# An antibody Fv against a bacterial DUF4258 protein

The target is a small bacterial protein containing a DUF4258 domain. The site is rich in arginine and spans a helix near the N terminus, the face of several strands, and neighbouring loops.

Target sequence: MKCSQYFLSTRQRPDRQAIALEWIEEVVDHPEHRLHQSDGRLRLWARVPQAEGRWLRVVLLEDGETVHNAFFDRSFRP

Starting Fv, heavy and light chains: VH: EVQLVESGGGLVQPGGSLRLSCAASGFDIDDYDMHWVRQAPGKGLEWLGEINPYASLTDYADSVKGRFTISADTSKNTAYLQMNSLRAEDTAVYYCARGTYTDEGETIAYWGQGTLVTVSS VL: DIQMTQSPSSLSASVGDRVTITCRASQDIFKNLAWYQQKPGKAPKLLIYSADTLESGVPSRFSGSGSGTDFTLTISSLQPEDFATYYCQQNFQLPATFGQGTKVEIK

The predicted pose of the binder on its target:
Amino acid sequence: MKCSQYFLSTRQRPDRQAIALEWIEEVVDHPEHRLHQSDGRLRLWARVPQAEGRWLRVVLLEDGETVHNAFFDRSFRP
Amino acid sequence: EVQLVESGGGLVQPGGSLRLSCAASGFDIDDYDMHWVRQAPGKGLEWLGEINPYASLTDYADSVKGRFTISADTSKNTAYLQMNSLRAEDTAVYYCARGTYTDEGETIAYWGQGTLVTVSS
Amino acid sequence: DIQMTQSPSSLSASVGDRVTITCRASQDIFKNLAWYQQKPGKAPKLLIYSADTLESGVPSRFSGSGSGTDFTLTISSLQPEDFATYYCQQNFQLPATFGQGTKVEIK
Repeated sequence: MKCSQYFLSTRQRPDRQAIALEWIEEVVDHPEHRLHQSDGRLRLWARVPQAEGRWLRVVLLEDGETVHNAFFDRSFRP
Repeated sequence: EVQLVESGGGLVQPGGSLRLSCAASGFDIDDYDMHWVRQAPGKGLEWLGEINPYASLTDYADSVKGRFTISADTSKNTAYLQMNSLRAEDTAVYYCARGTYTDEGETIAYWGQGTLVTVSS
Repeated sequence: DIQMTQSPSSLSASVGDRVTITCRASQDIFKNLAWYQQKPGKAPKLLIYSADTLESGVPSRFSGSGSGTDFTLTISSLQPEDFATYYCQQNFQLPATFGQGTKVEIK
């Protein structure tokens, strides 16, 4: 899984340490929802069963494969 | 429409306590981080802390850690700031604010109008 | 803690002038930088987030630029309603510190 320097720099934050890399890979491989941004980035969402079914947002850079960010998106409404 | 209304400000003696309320409408506070920010008269903005109401997780600036406590009652859609051991330098307008999610994470986007706390002998 | 230093502390400018305000972070914050406008007696208002993204409803004369440690807010043609104090804030890590503010006066 390719990761941006921003993603790597934020992994140790308390709110990000609870997010397993395997969950991020699952969202990338099997997103339930997706949105193309005008700047070329991708927003991907899927529920994480291991985290009480919460929505995880994964942000990919314009290459469609580099993970820039991942966080639980409490405001997402499919 | 998103609205935040602070209340509970007033005059209090040094060493005293005060609880501020932030009543939210137009959104569910369970879905966002809620922030407290203060501004002393004629001074800049100072971030005080935040709460994730869903997980009941809080964080504080060192200047208030141990004296101030942030809490939320999601059934009332209200966040609170409990201020103890107040000092003259705590005199300020106190704002509550709501975050919003961006691709870089959360940014404070919505603010209340503030409530004045005066700590004076 | 990440310190945010704004420059200048204050400025005076005429309607129609191009105004530039800078903000420097004490460490790399990538693009985790927001700009706020505050008028006397009012709450702050978000102008720019993610360093360069204009908030909805904000006039296009406002723009932001920068990444890493050096950031700029620009008002391309100052209007009378732009008299205010402007703050930057980093949201890369807690505490989410503000700059000290820049007061813009219209002459």

Numbering is sequential along each chain. Binder residues are marked heavy or light, and all others belong to the target. Structures and binding changes both come from computation, not from the lab. Each variant is built on, and compared with, the best design so far, called the parent.

## The strand face and its flanks

We begin with Y to R at heavy 54, D to L at heavy 103 and F to A at light 30. Heavy Y54 hydrogen bonds to E52 and rests against R54 and R74. Heavy D103 forms salt bridges with R43 and R57, and light F30 lies against Q5, Y6 and S9 in the helix. The variant is predicted to engage the target far less strongly than the parent. No reliable pose emerges, plausibly because two rings and a well-paired acid go at once.

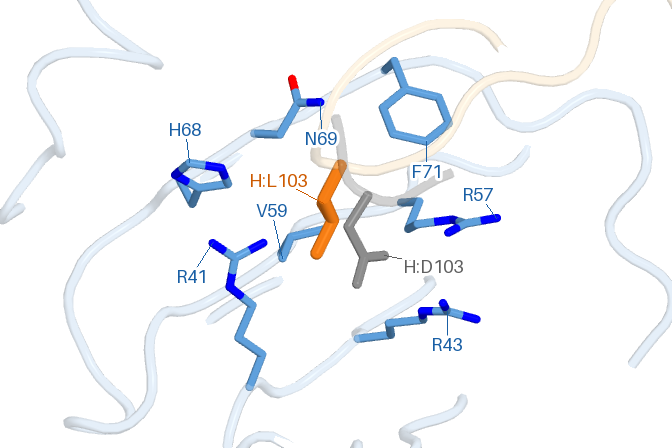
Heavy D to L at 103, overlaid on the parent's pose near R43, R57 and V59, with the old side chain gray, the new one orange and target residues blue. Here and below, any dashes link polar atoms that lie close in one sampled model; the text goes by what most predictions agree on, which may be fewer bonds.

Next come N to R at heavy 52, D to Y at heavy 103 and F to T at light 30. Heavy N52 hydrogen bonds to R74, while the other two hold the strand arginines and the helix. Predicted engagement wanes sharply, and the complex cannot be modelled with confidence. An arginine facing R74 should be repelled, and tyrosine cannot replace an acid's charge, though neither effect is isolated.

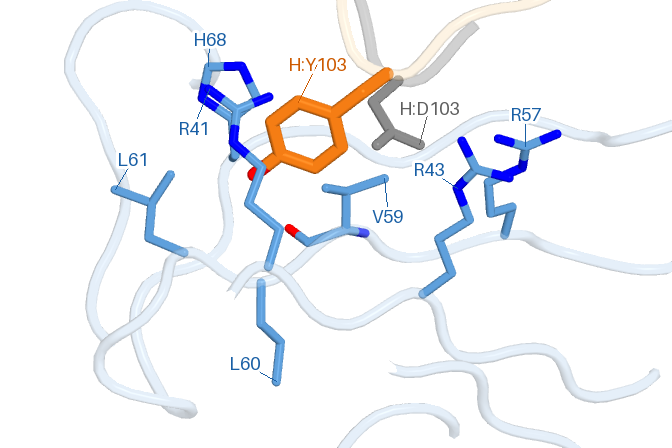
Heavy D to Y at 103, overlaid on the parent's pose near R41, R43 and R57.

Another variant combines Y to K at heavy 32, N to E at heavy 52 and F to L at light 30. Heavy Y32 leans on S75 and bonds to R74 through its backbone, heavy N52 also bonds to R74, and light F30 covers the helix. Predicted affinity falls steeply, with no dependable pose. Glutamate ought to suit R74, so its extra length or the loss of the two rings may be responsible.

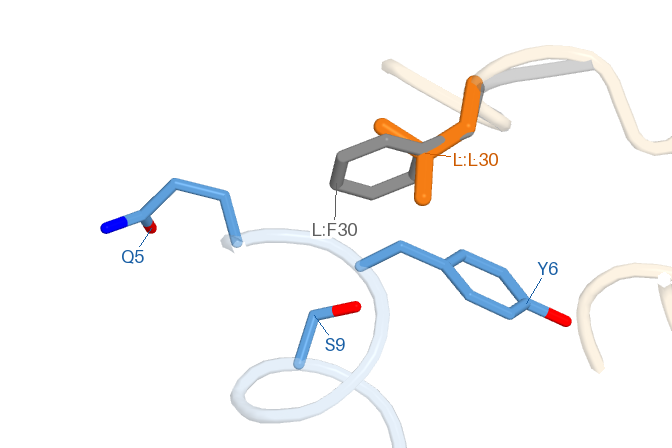
Light F to L at 30, overlaid on the parent's pose beside Q5, Y6 and S9.

Now take N to D at heavy 52, Y to K at heavy 101 and D to F at heavy 103. Heavy Y101 sits against F71 and S75 and, like heavy N52, hydrogen bonds to R74; heavy D103 pairs with R43 and R57. With these edits, the Fv is expected to be a much weaker binder. Its placement is uncertain, but the two CDR-H3 edits add positive charge and remove negative charge against a basic surface, which probably hurts.

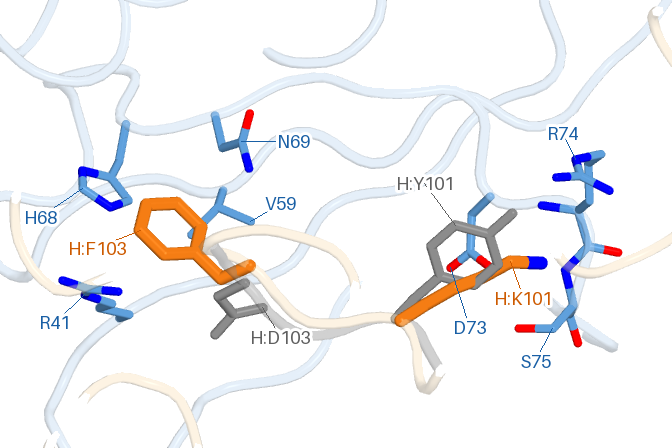
Heavy D to F at 103 and Y to K at 101, overlaid on the parent's pose near R41, V59, R74 and S75.

## The R74 loop and the helix

The next edits, all heavy, are P to S at 53, Y to S at 54 and G to D at 105. Heavy P53 grazes R74, heavy Y54 contacts E52, R54 and R74, and heavy G105 brushes R16 and N69. This combination is likely a major setback, and it yields no trustworthy pose. Serine cannot cover arginines as a ring does, and replacing proline and glycine may also reshape the loops.

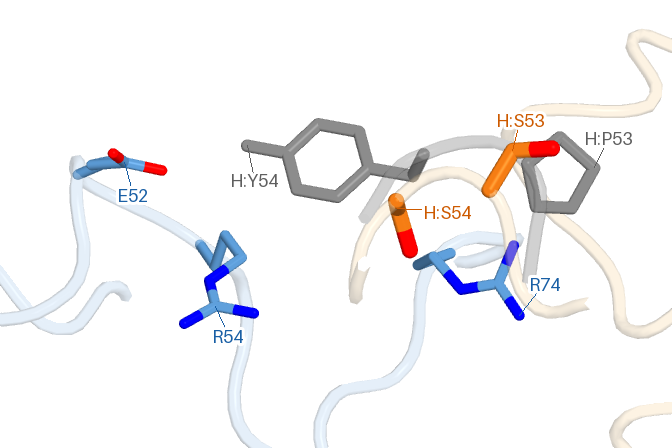
Heavy Y to S at 54 and P to S at 53, overlaid on the parent's pose near E52, R54 and R74.

Then we have D to R at heavy 30 and N to D at heavy 52. Both original residues hydrogen bond to R74, heavy D30 through its backbone. This variant is predicted to engage the target about as strongly as the parent, which stays in place. Heavy R30 keeps the backbone bond, which needs no particular side chain. Heavy D52 makes a salt bridge with R74, without any evident net gain.

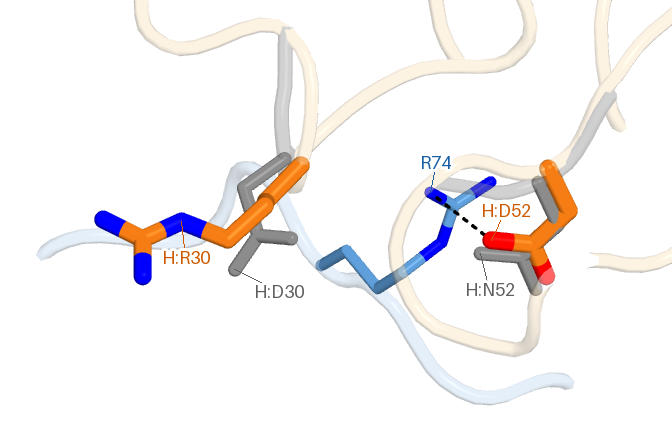
Heavy N to D at 52 and D to R at 30, with R74.

The following variant has D to A at heavy 31, F to I at light 30 and F to N at light 92. Heavy D31 touches R74 and pairs with R77. Both phenylalanines press on Y6, and light F92 also bonds to R13 through its backbone. Computed engagement drops heavily, and no convincing pose is found. Losing a salt bridge along with both rings around Y6 probably loosens two separate parts of the interface.

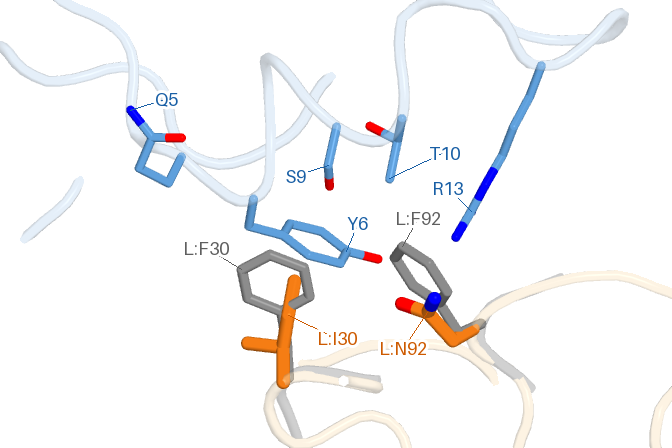
Light F to I at 30 and F to N at 92, overlaid on the parent's pose near Y6, S9 and R13.

Next, D to L at heavy 103 is paired with F to D at light 92. The former residue bridges R43 and R57 and touches V59, while the latter contacts Y6 and R13. Predicted affinity falls a long way, again without a reliable pose. Leucine might suit V59 but would leave the arginines uncompensated, and aspartate is a poor packing partner for Y6.

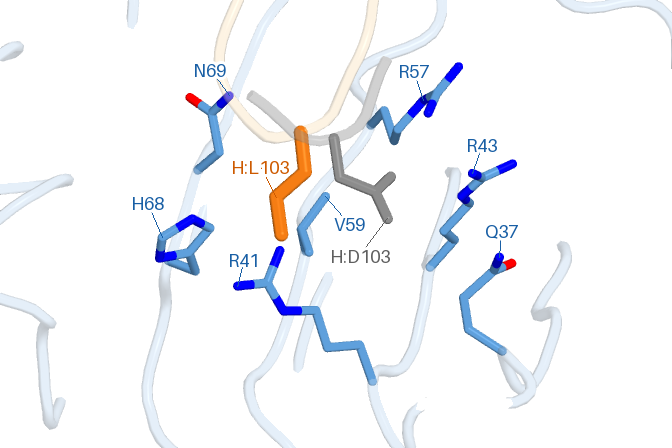
Heavy D to L at 103, overlaid on the parent's pose near R43, R57 and V59.

Now N to D at heavy 52 comes with E to Q at heavy 106. Heavy N52 hydrogen bonds to R74, and heavy E106 has no consistent contact. The Fv becomes a tighter binder in the prediction, and both edits are carried forward. Heavy D52 forms its salt bridge with R74, which heavy Q106 just brushes. Heavy Y101 now bonds to the backbone of R74 and reaches D73, and heavy D31 gains contact with S75. The R74 loop seems better seated, but heavy D52 brought no gain alongside heavy R30, so the salt bridge cannot take sole credit.

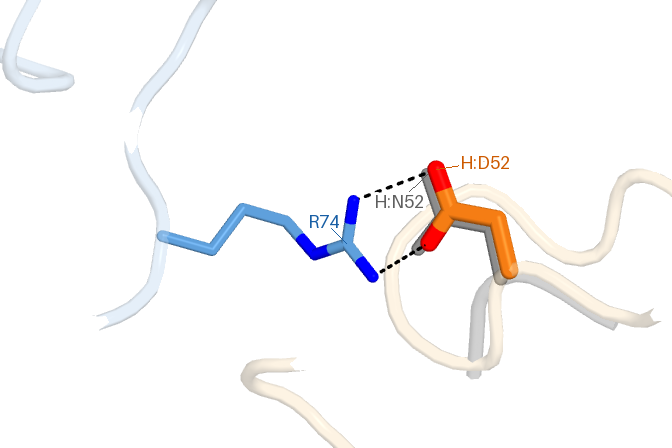
Heavy N to D at 52, with R74.

## CDR-H2 and the light-chain contacts

On this parent we try D to T at heavy 52, Y to L at heavy 54 and F to L at light 92. These positions supply a salt bridge to R74, contacts with E52, R54 and R74, and packing against Y6 and S9, respectively. The set is likely a large setback. Heavy T52 only skims D15 and R74, heavy L54 retains just R54, and light L92 just Y6. Some new contacts form with R13 and R74, but heavy Y32 loses its bond to R74 and heavy E104 its salt bridge with R41. The weakening appears to spread beyond the edited positions.

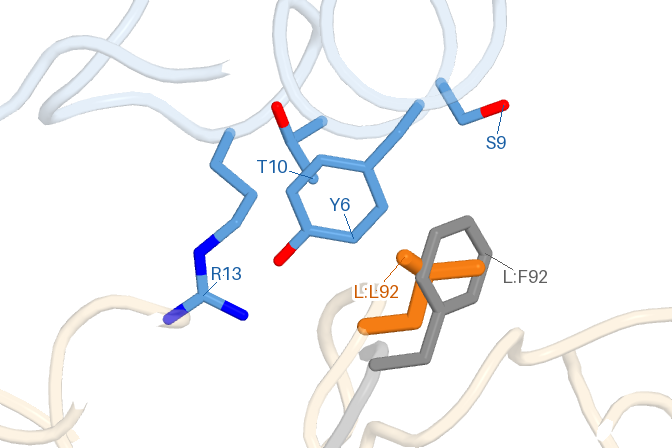
Light F to L at 92, with Y6, S9, T10 and R13.

Another variant carries Y to P at heavy 54 and F to L at both light 30 and light 92, where the original rings lie against R54 and R74 or against the helix. It is predicted to engage the target much less strongly than the parent. Heavy P54 hardly reaches R74, light L30 loses Q5, and light L92 trades Y6 and S9 for packing against R13. Heavy D103 picks up R41 but releases Q37. Hydrophobicity alone seems insufficient, perhaps because these surfaces need the breadth of a ring.

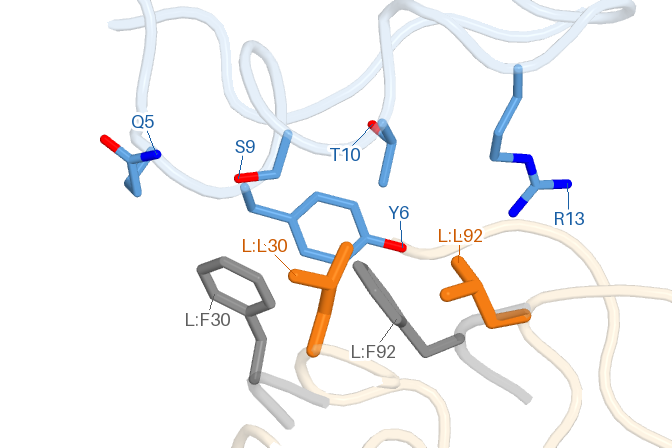
Light F to L at 30 and 92, with Q5, Y6, S9 and R13.

## The heavy loops on the basic surface

The next heavy edits are Y to N at 32, D to Y at 103 and E to S at 104. Heavy Y32 contacts R74 and S75, and heavy D103 pairs with R43 and R57. Heavy E104 pairs with R41, hydrogen bonds to H68, and reaches Y6, R16 and N69 through its backbone. Predicted engagement wanes severely, leaving no credible pose. Removing both acids probably strips the strand arginines of their partners.

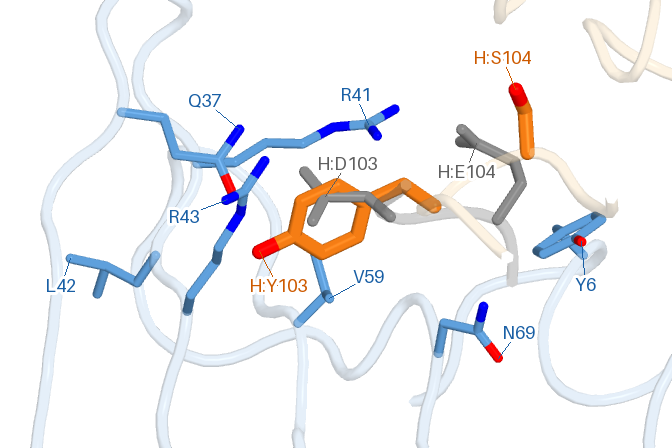
Heavy D to Y at 103 and E to S at 104, overlaid on the parent's pose near Y6, R41 and R43.

Also in the heavy chain, we have D to G at 30, Y to K at 101 and G to N at 105. Heavy D30 bonds to R74 through its backbone, heavy Y101 lies along F71 and D73 to S75, and heavy G105 grazes R16, N69 and F71. Computed affinity falls far below the parent's, and the pose is unresolved. Lysine in place of the ring beside R74 is a reasonable suspect, though a side chain at heavy 105 could also crowd the interface.

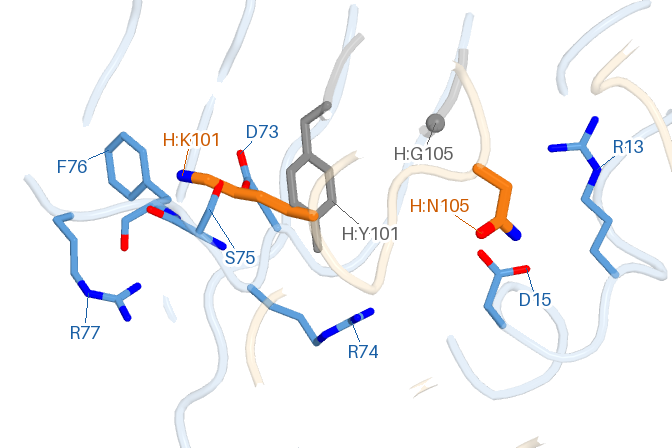
Heavy Y to K at 101 and G to N at 105, overlaid on the parent's pose near D73, R74 and S75.

Then come Y to S at heavy 32 and D to K at heavy 52. Both original residues hold R74, by a backbone bond and a salt bridge respectively. The Fv is expected to become a far weaker binder. The pose shifts, neither new residue keeps a stable contact, and heavy Y101 loses D73 and its bond to R74. Charge reversal beside R74 could explain this, as could the missing ring against S75.

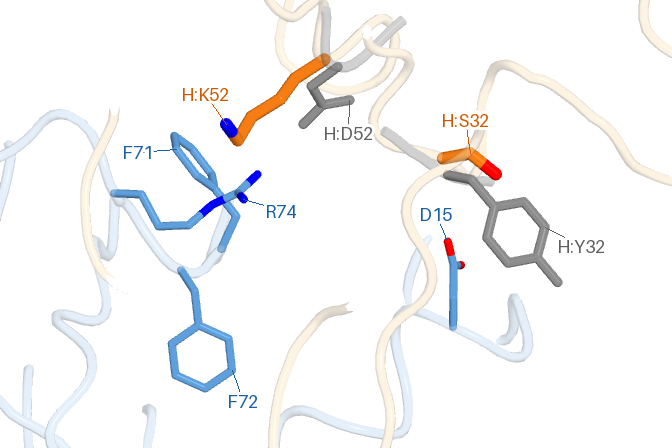
Heavy D to K at 52 and Y to S at 32, with the parent overlaid on the variant's pose near D15, F71, F72 and R74.

## The rim, from R54 to R13

Here D to R at heavy 30 accompanies A to W at light 96. Heavy D30 has its backbone bond to R74, and light A96 makes no lasting contact. The pair is likely a wash, and neither edit is kept. The backbone bond survives and light W96 merely brushes R13, so the added bulk seems to find little to hold.

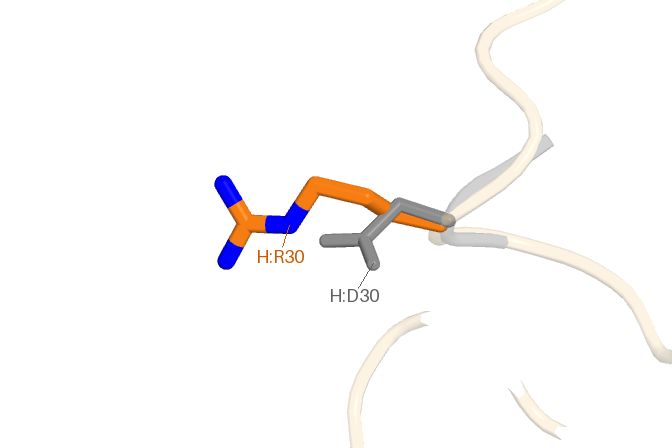
Heavy D to R at 30, with no target residue close enough to be drawn.

Next, D to R at heavy 30 joins A to E at heavy 55 and N to D at light 32. Heavy D30 bonds to R74 as before, heavy A55 has no regular partner, and light N32 packs against and hydrogen bonds to Y6. The variant is predicted to engage the target more strongly, and becomes the parent with all three edits. Heavy E55 forms a salt bridge with R54, and light D32 adds one with R13 while keeping Y6. Heavy R30 gains no contact, so the two acids are the likelier contributors, although their shares are unknown.

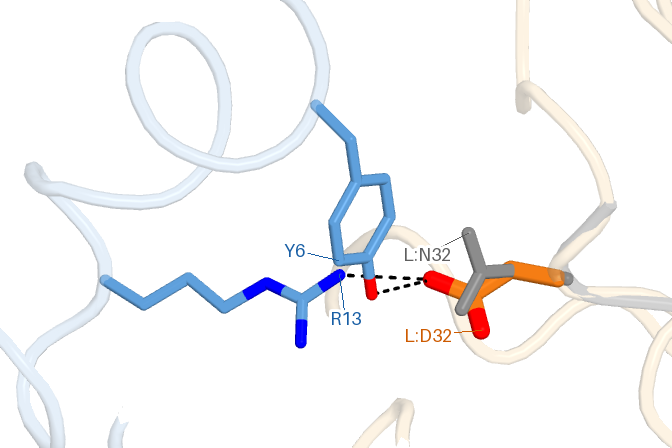
Light N to D at 32, with Y6 and R13.

Now consider D to N at light 32 and N to R at light 91. Light D32 holds Y6 and R13, and light N91 only skirts R13. Predicted engagement wanes, and the parent stands. Light N32 keeps Y6 but loses the salt bridge, light R91 still only skirts R13, and light F92 loses S9. This fits a preference for negative charge near R13, but the lost acid and the added arginine cannot be separated.

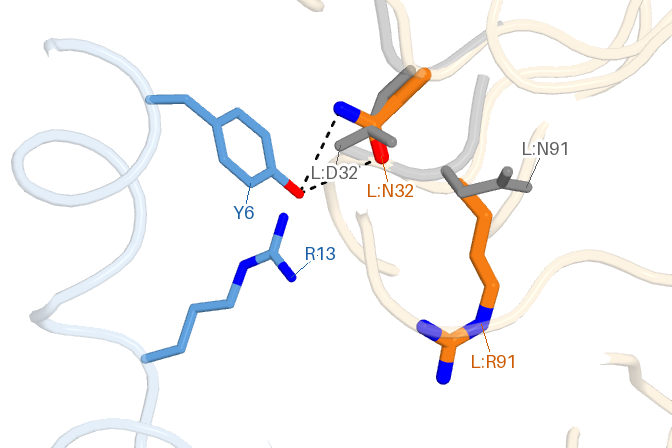
Light D to N at 32 and N to R at 91, with Y6 and R13.

## The whole interface

The best design carries heavy R30, D52, E55 and Q106, together with light D32. It is predicted to bind better than the starting Fv, with a confidently modelled interface.

Final sequence: VH: EVQLVESGGGLVQPGGSLRLSCAASGFDIRDYDMHWVRQAPGKGLEWLGEIDPYESLTDYADSVKGRFTISADTSKNTAYLQMNSLRAEDTAVYYCARGTYTDEGQTIAYWGQGTLVTVSS VL: DIQMTQSPSSLSASVGDRVTITCRASQDIFKDLAWYQQKPGKAPKLLIYSADTLESGVPSRFSGSGSGTDFTLTISSLQPEDFATYYCQQNFQLPATFGQGTKVEIK

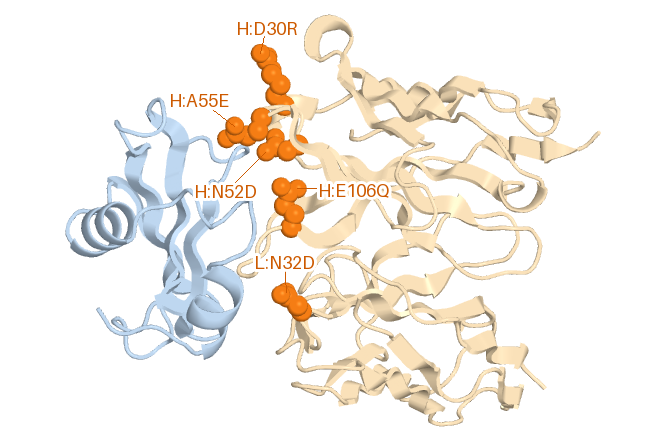
The final complex, with the target pale blue, the binder pale orange and side chains that differ from the start as orange spheres.

The predictions favor acids facing the target's arginines: heavy D103 at R43 and R57, heavy E104 at R41, heavy D33 and D52 at R74, and heavy D31 at R77. At the rim, heavy E55 and light D32 extend the pattern to R54 and R13. They also favor aromatic rings, with heavy Y32, Y54 and Y101 around the R74 loop and light F30 and F92 against Y6. Heavy 30 binds through its backbone and accepts either aspartate or arginine.

Edits always came in groups, so these preferences are inferences. On that evidence, the things to avoid are neutralizing the CDR-H3 acids, replacing the rings with smaller or aliphatic side chains, and pointing lysine or arginine toward R74 or R13.